# Reviewing a minibinder against a Pseudomonas antibiotic biosynthesis monooxygenase

The site on this Pseudomonas antibiotic biosynthesis monooxygenase posed a problem of mixed chemistry. A helical stretch rich in acidic side chains lay beside hydrophobic residues from helix and strand, with a glutamine and a lysine also on the surface. A binder had to cover the nonpolar parts while leaving the charged groups either partnered or wet.

Target sequence: MSTNSQTQALLYLVATLKAAKGSEDKLLSALKALVPLSRQESGCVRYDLHVDREDPSVLIVYEIWRDDEALDDHASSAHFQHFLKIAEPLLSAPLEVRILDLVV

Starting minibinder, 80 residues: DVVEEVVEFLKSLSAEELLSEEVLIEFLSKLSSRERRKVGIFLISHYRVISRIFKEKGLSDEEVERFYKVFFKALRKARQ

Computed backbone of the complex, before any changes:
Amino acid sequence: MSTNSQTQALLYLVATLKAAKGSEDKLLSALKALVPLSRQESGCVRYDLHVDREDPSVLIVYEIWRDDEALDDHASSAHFQHFLKIAEPLLSAPLEVRILDLVV
Amino acid sequence: DVVEEVVEFLKSLSAEELLSEEVLIEFLSKLSSRERRKVGIFLISHYRVISRIFKEKGLSDEEVERFYKVFFKALRKARQ
Repeated sequence: MSTNSQTQALLYLVATLKAAKGSEDKLLSALKALVPLSRQESGCVRYDLHVDREDPSVLIVYEIWRDDEALDDHASSAHFQHFLKIAEPLLSAPLEVRILDLVV
Repeated sequence: DVVEEVVEFLKSLSAEELLSEEVLIEFLSKLSSRERRKVGIFLISHYRVISRIFKEKGLSDEEVERFYKVFFKALRKARQ
């Protein structure tokens, strides 16, 4: 009987970023540069950038991380920290993060 | 509320203490796993607020970036 599970509880989240008026293209460009760097992280399972079909100021990243430690590594990474600094003046509202549980 | 508690904690620290992994681990280790996640998300979501706190303490932009690296490293270690 094994007491050590190899099953990982994946961390699902949606990050929503809202561009300030006139900063839509700059925010999009910054996120496009971030995506490949985030995907190279060993803890990254998925990192997909979306734009709202009807509102180009609304950008959404659907992210799946191996665990909480992987998300912490992402948050402390040089590429993410650089992105936060660049994105700060481009946002009309604080970055929104919603953690999700997989149902089906 | 744990978010307000963390903000008050960070405001109480000297510039040197803000960059001390040991000081941050001591505080974060007292939080539950759910509370630590909430705090981590808050810091990611409220970079502007955190940056302002640091600038009021005389820290440079470079030191703010270093703080984020140290903080999430401490958060990771506090998970034990």

All structures and outcomes below were computed, and none was tested in an experiment. Target residues are always labelled as such; all others belong to the binder.

In the starting model, binder R37, R76 and R79 formed salt bridges along the acidic stretch of target D68, E69, D72 and D73. Binder I41 and I44 covered hydrophobic surface, S45 and H46 met a target loop, and Y47, Y68 and F72 rested against helical parts of the site. Each mutant was made from the best design so far, called the incumbent, and compared with it.

## 1. R79M

The R79M mutant registered a drop in predicted affinity. R79, in binder helix 6, had rested against target D68 and formed salt bridges with target D68 and D72. Methionine offered a long side chain without the charge, so lost electrostatic pairing was the likely cause, although the mutant could not be placed reliably on the target. The starting design remained the incumbent.

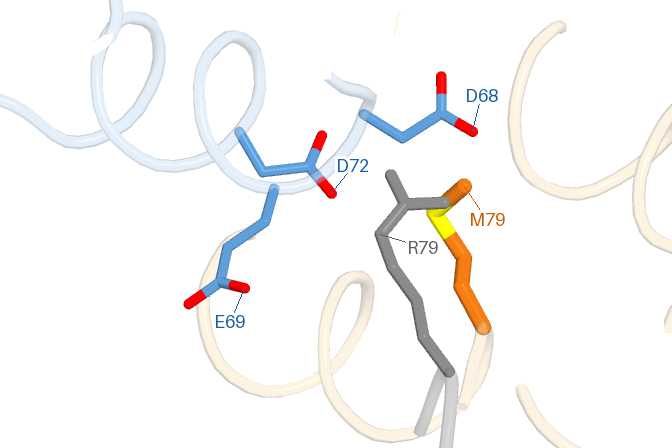
R79M beside target D68, E69 and D72, with the old side chain in gray, the new one in orange and target residues in blue. The close-ups each come from a single predicted structure, whose polar contacts are dashed; the text goes by what most predictions agree on, which may be fewer bonds.

## 2. S33T, I41E, F72V and R79E

Introducing S33T, I41E, F72V and R79E greatly decreased predicted affinity. S33 had made no lasting contact, but I41 had covered target V97 and I99, and F72 had lain across target D72, A75 and S76. No trustworthy pose emerged. A carboxylate facing hydrophobic residues, a missing ring and a reversed charge beside the acidic stretch were all plausible liabilities, and the set was discarded.

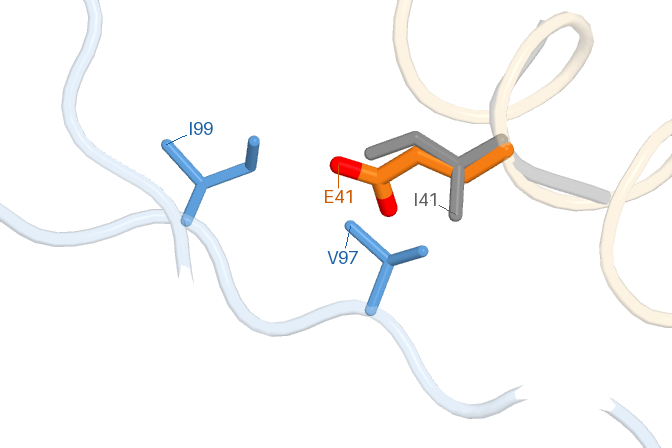
I41E near target V97 and I99, with the mutant laid onto the earlier design's pose.

## 3. I41M and R76N

Here I41M and R76N lowered predicted binding. M41 kept the contacts with target V97 and I99 and also reached target L71. N76 still touched target E69, but the arginine's salt bridges to target E69 and D73 gave way to a hydrogen bond with the latter. Binder S45 also lost its hydrogen bond to the target L95 backbone. The extra packing may have been too little to offset these polar losses, and neither substitution was kept.

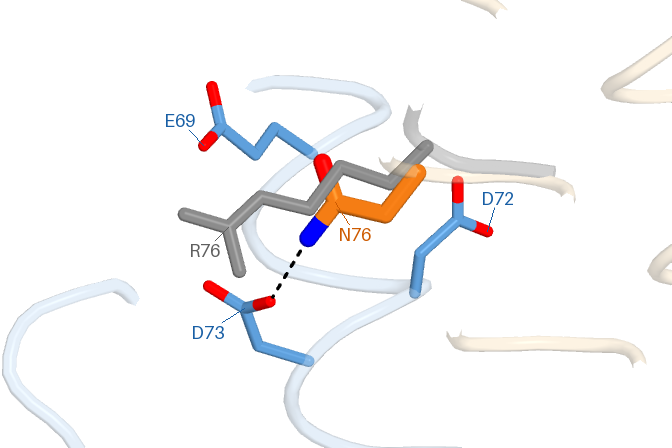
R76N with target E69, D72 and D73.

## 4. K69A

The predicted binding outlook for K69A was neutral. The lysine in helix 6 had only grazed target S76, and the alanine grazed target Q81 instead, while binder Y68 lost its packing there. The lysine apparently contributed little in this background, and the incumbent stood.

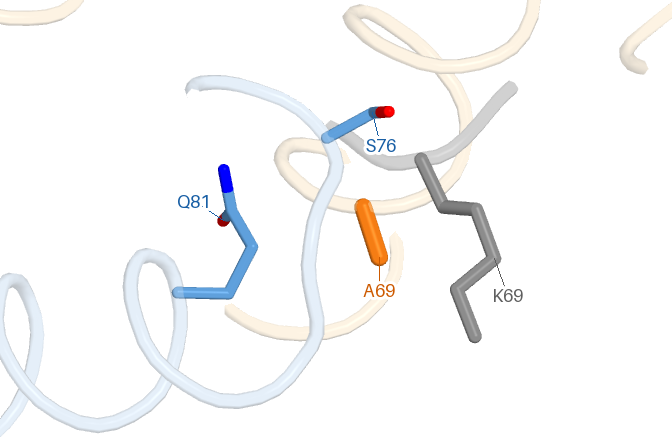
K69A with target S76 and Q81.

## 5. V6F and E65Q

With V6F and E65Q in place, the binder far outperformed the incumbent in predicted binding. Position 6, in helix 1, had no persistent target contact before or after. In helix 6, the salt bridge from E65 to target K85 was replaced by packing of Q65 against target Q81. Binder S45 exchanged its hydrogen bond to target L95 for packing on that residue.

A neutral amide may have been easier to bury than a carboxylate, or the phenylalanine may have steadied the binder's fold. The contacts did not explain the size of the gain or apportion it. Both substitutions were carried forward.

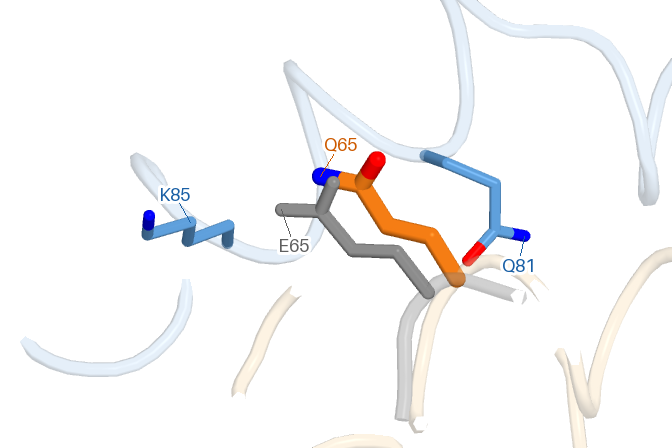
E65Q with target Q81 and K85.

## 6. R37K and I41A

The mutant carrying R37K and I41A registered a steep fall in predicted affinity. K37 preserved the arginine's salt bridge to target D68, whereas A41 no longer reached target V97. Lost hydrophobic cover from helix 4 was therefore the likelier cause, though the lysine could not be cleared. Both were dropped.

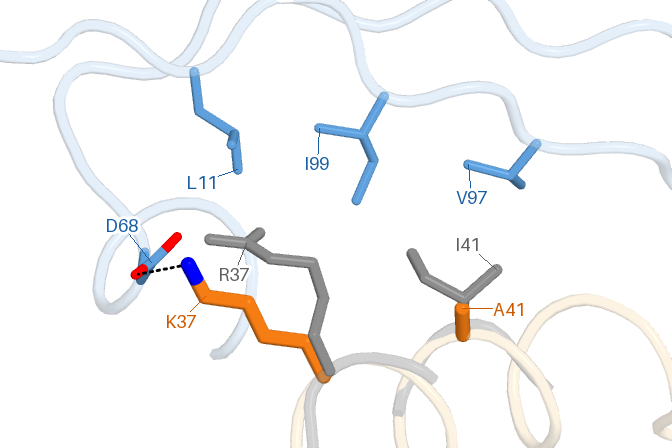
R37K and I41A with target L11, D68, V97 and I99.

## 7. Y47V and F72K

Introducing Y47V and F72K sharply decreased modelled affinity. Y47, in helix 5, had spanned target L84, K85 and E88, and valine lost the contact with the lysine. K72 gained a salt bridge to target D73 but gave up the ring's packing on target A75. Elsewhere, binder D61 lost its salt bridge to target K85, and R37 picked up target I99. A new charge pair apparently could not replace broad aromatic contact, and the incumbent was retained.

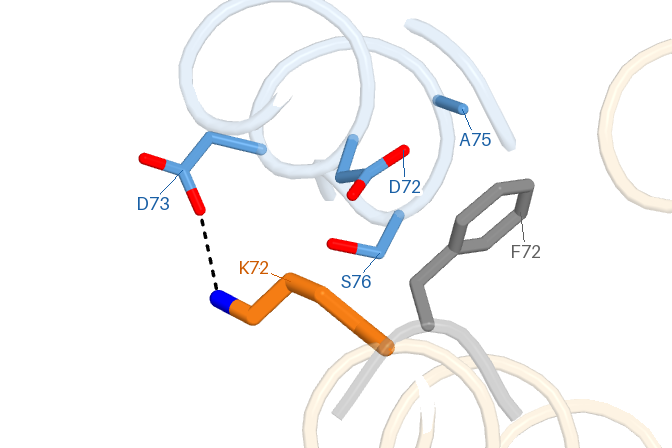
F72K with target D72, D73, A75 and S76.

## 8. R37H, D61L, Q65K and L75A

Here R37H, D61L, Q65K and L75A lowered predicted binding severely. In the incumbent, R37 had paired with target D68 and D61 with target K85, while Q65 lay against target Q81 and L75 brushed target D72. The mutant's pose was too uncertain to read. Removing complementary charges and placing a lysine near target K85 could each have hurt, and nothing was carried forward.

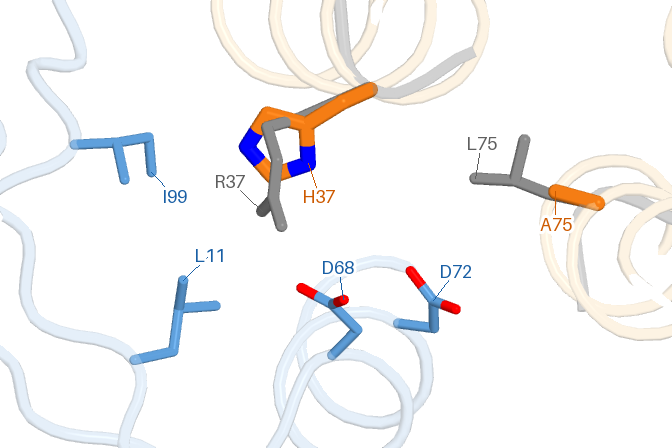
R37H and L75A near target L11, D68, D72 and I99, with the mutant laid onto the earlier design's pose.

## 9. F72Y

For F72Y, the computed binding outlook was positive. Tyrosine covered target D72, A75 and S76 just as phenylalanine had, so the contacts alone did not account for the gain. The hydroxyl may have suited this partly polar surface while the ring preserved the packing, but no new hydrogen bond appeared. F72Y joined V6F and E65Q in the incumbent.

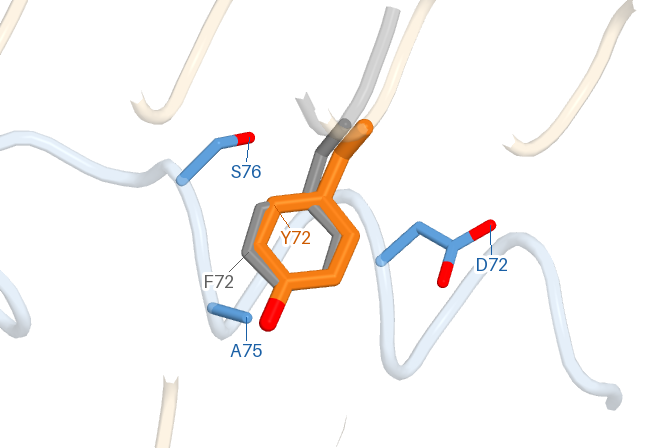
F72Y with target D72, A75 and S76.

## 10. I44F

With I44F in place, the binder was predicted to underperform the incumbent. I44, in helix 4, had nestled against target L71, A75 and F80. Phenylalanine kept those neighbours and added target V97, so the loss was not evident from the contacts. The larger, rigid ring may have crowded a space that isoleucine already filled. I44 stayed.

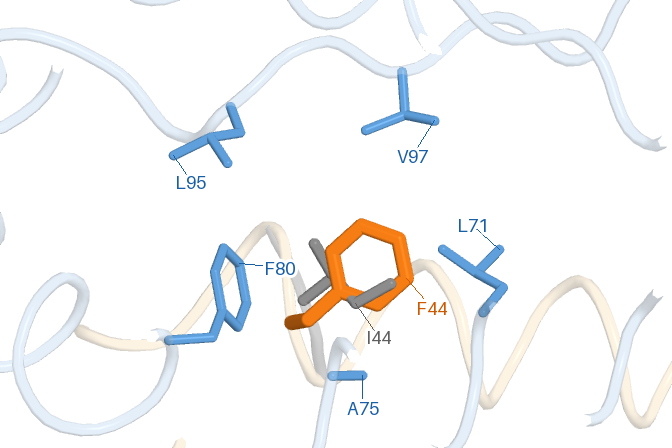
I44F with target L71, A75, F80, L95 and V97.

## 11. S45T

The S45T mutant registered essentially flat predicted affinity. Like serine in the incumbent, threonine lay against target L95 and shared a backbone-to-backbone hydrogen bond with it. It also reached target E96 and V97. The extra methyl group seemed to be accommodated without clear benefit, and the incumbent was unchanged.

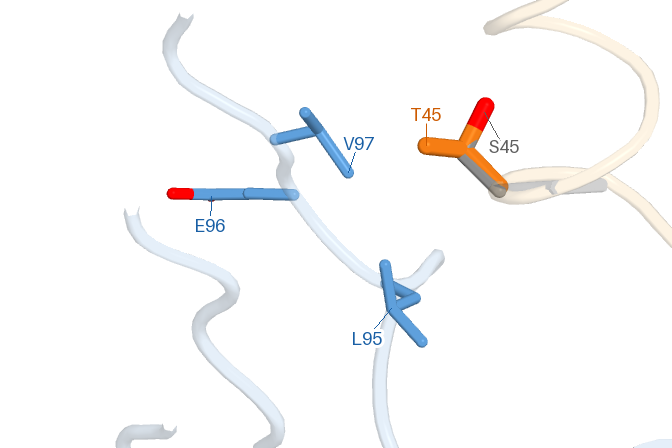
S45T with target L95, E96 and V97.

## 12. I41T, R48Q, Y68F and Q80I

Introducing I41T, R48Q, Y68F and Q80I greatly decreased computed affinity. T41 still met target V97, but brought a hydroxyl toward a nonpolar partner. Q48 stayed against target E88 without the arginine's salt bridge or its hydrogen bond to that residue's backbone. F68 kept target Q81 and added target S76, and position 80 remained out of contact.

New packing of R37 on target I99 and Q65 on target A78 did not rescue the mutant. Polarity at 41, lost charge at 48 and the missing hydroxyl at 68 were all candidate causes, and the set was rejected.

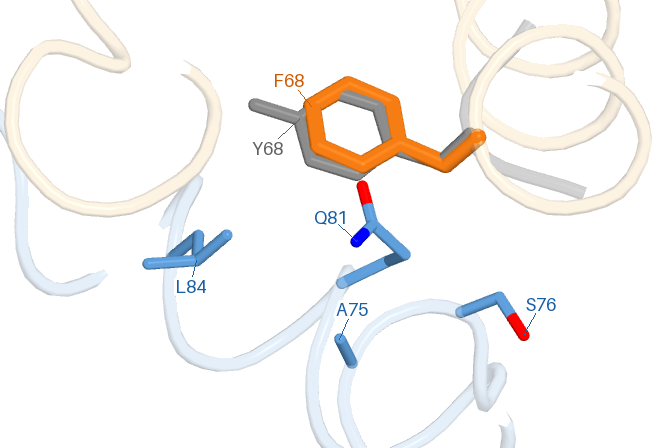
Y68F with target A75, S76, Q81 and L84.

## 13. H46Q, R48G, I50V and Y72F

Here H46Q, R48G, I50V and Y72F lowered modelled binding. Q46 kept the histidine's contact with target P94, and position 50 stayed off the interface. G48 held target E88 only through a backbone hydrogen bond, and binder Y47 lost its packing on that glutamate. Y72F left its contacts intact but undid an isolated gain, making it a reasonable suspect. The incumbent held.

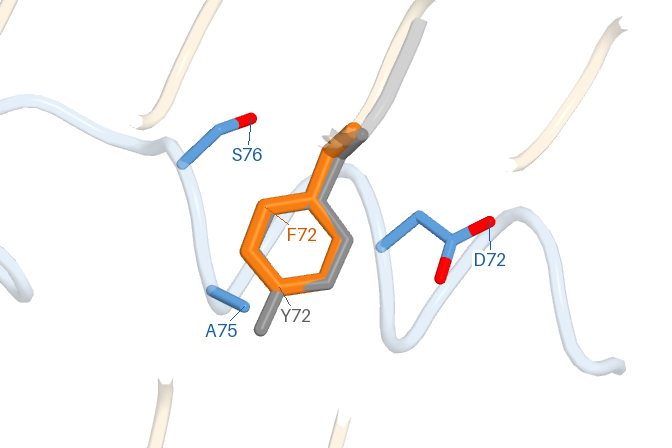
Y72F with target D72, A75 and S76.

## 14. Y68Q

The predicted binding outlook for Y68Q was strongly negative. Tyrosine had packed against target Q81, which glutamine only skimmed. The changes spread: binder I44 lost target A75, and Y47 lost target L84 and K85, although Q65 gained contact with that lysine. This suggested that the ring in helix 6 helped position interface residues on neighbouring helices. Y68 was retained.

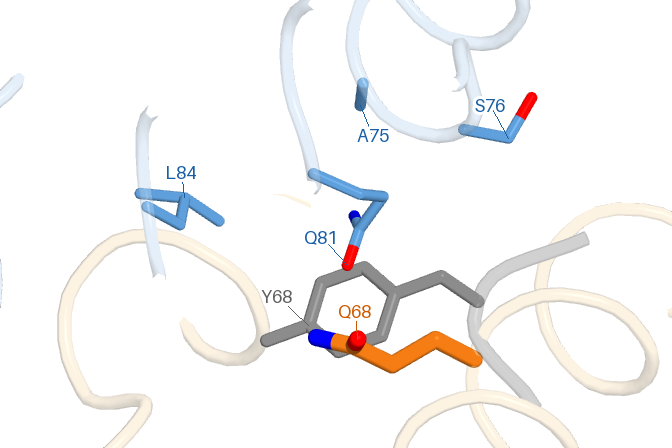
Y68Q with target A75, S76, Q81 and L84.

## 15. L75E and R79Q

With L75E and R79Q in place, the binder fell far behind the incumbent in predicted binding. E75 put a negative charge close to target D72, which leucine had merely brushed, and Q79 lost the arginine's salt bridge to the same aspartate. Binder R37 gained a bridge to it, apparently too little to make up for trading attraction for repulsion. Neither substitution was kept.

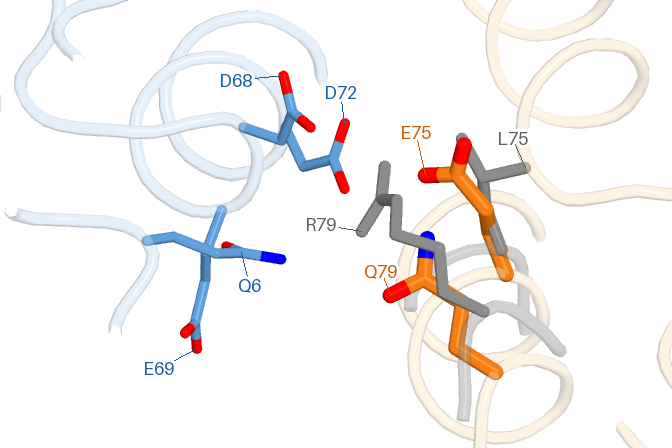
R79Q and L75E with target Q6, D68, E69 and D72.

## 16. S45T, R48G, F54A and V64I

The mutant combining S45T, R48G, F54A and V64I registered a rise in predicted affinity. T45 lay against target L95 and V97, without the earlier backbone hydrogen bond. G48 gave up the salt bridge and packing at target E88 but made a backbone hydrogen bond to it, and Y47 again lost contact there. Position 54 remained away from the target, and I64 skimmed target Q81 as valine had.

These contacts offered no clear explanation. S45T alone had been neutral and R48G had appeared in a losing set, so the gain may have involved repacking within the binder. All four substitutions entered the incumbent.

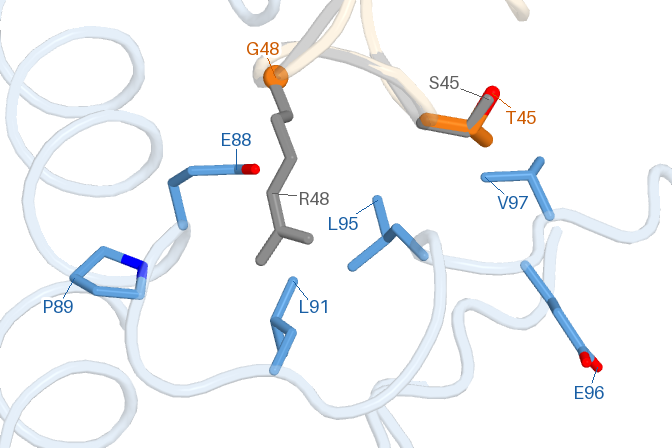
S45T and R48G with target E88, P89, L91, L95, E96 and V97.

## 17. Q65S

Introducing Q65S left predicted affinity about the same. Serine rested against target Q81 as glutamine had, which suggested that a smaller neutral, polar residue could serve and that the amide itself was dispensable. The incumbent kept Q65.

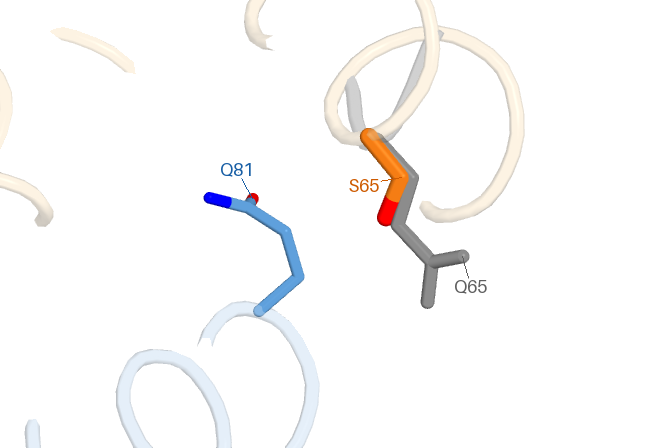
Q65S with target Q81.

## 18. Y47S and R76Y

Here Y47S and R76Y lowered predicted binding steeply. Y47 had covered target L84 and K85, whereas serine scarcely reached the leucine. Y76 kept contact with target E69 but lost the salt bridge to target D73. The hydrogen bond from G48 to target E88 also disappeared, as did packing of D61 on target K85 and Q65 on target Q81. Both ends of the interface appeared to have loosened, and the pair was discarded.

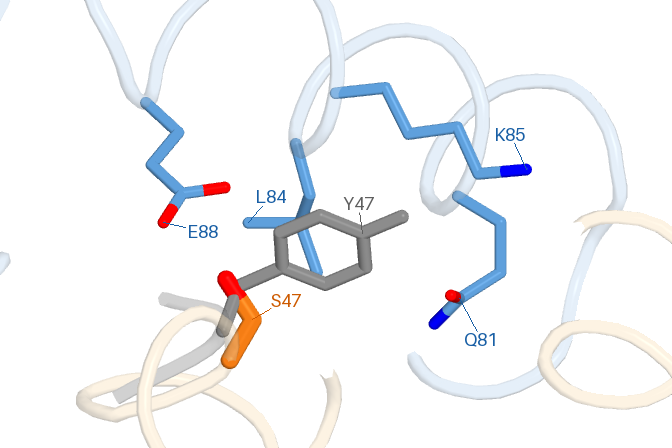
Y47S with target Q81, L84, K85 and E88.

## 19. L75H

For L75H, the modelled binding outlook was neutral. Histidine packed against target D72 and hydrogen-bonded to it, where leucine had made only glancing contact. The new bond may simply have repaid the cost of stripping water from the polar groups. L75 stayed.

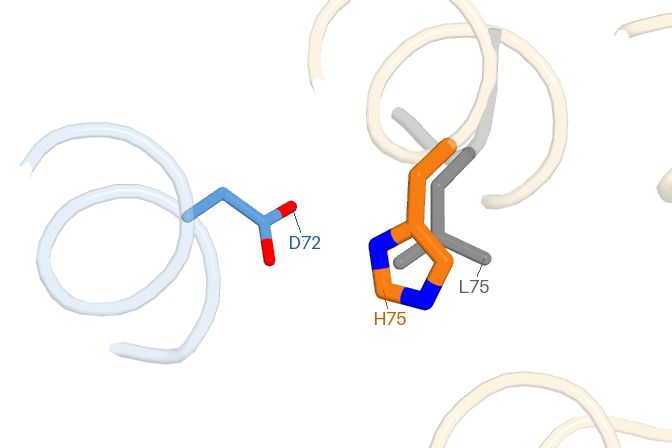
L75H with target D72.

## The final design and what this target wanted

The best design was mutant 16, carrying V6F, S45T, R48G, F54A, V64I, E65Q and F72Y. Its predicted binding was far better than that of the starting design, and its interface was modelled with confidence.

Final sequence: DVVEEFVEFLKSLSAEELLSEEVLIEFLSKLSSRERRKVGIFLITHYGVISRIAKEKGLSDEEIQRFYKVFYKALRKARQ

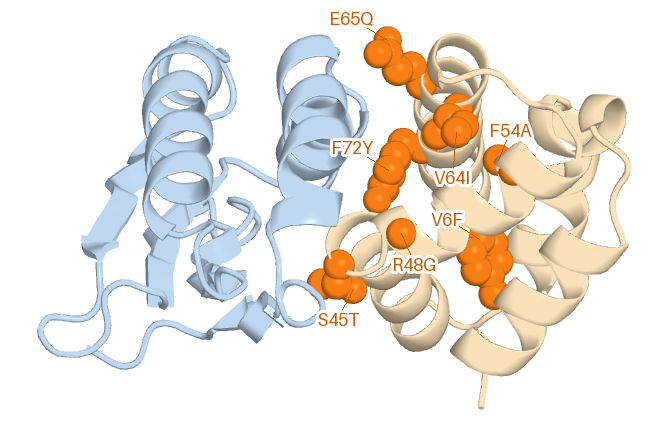
The final complex, with the target in pale blue, the binder in pale orange and side chains that differ from the start as orange spheres.

The predictions favored positive charge along the acidic stretch, with binder R37 paired to target D68, R76 to target D73 and R79 to target D72. The evidence was most direct for R79, which was also substituted alone. Across the site, binder D61 supplied the opposite charge for target K85.

Between these charges they favored hydrophobic residues of moderate size, with I41 on target V97 and I44 on target A75 and F80. They also favored aromatic cover: Y47 on target L84 and K85, Y68 on target Q81, and Y72 on target D72, A75 and S76. Single substitutions supported I44, Y68 and Y72, whereas the case for I41 and Y47 rested on combined changes. There was more latitude at binder position 45 (serine or threonine), 65 (glutamine or serine) and 75 (leucine or histidine), and the final design did without a salt bridge from position 48.

The predictions argued against removing charge opposite the acidic stretch, adding carboxylates there or beside the hydrophobic strand, shrinking the interface aromatics, and replacing I44 with a bulkier ring. Added contacts alone were a poor guide, since I44F, S45T and L75H each made new ones without improving predicted binding on their own.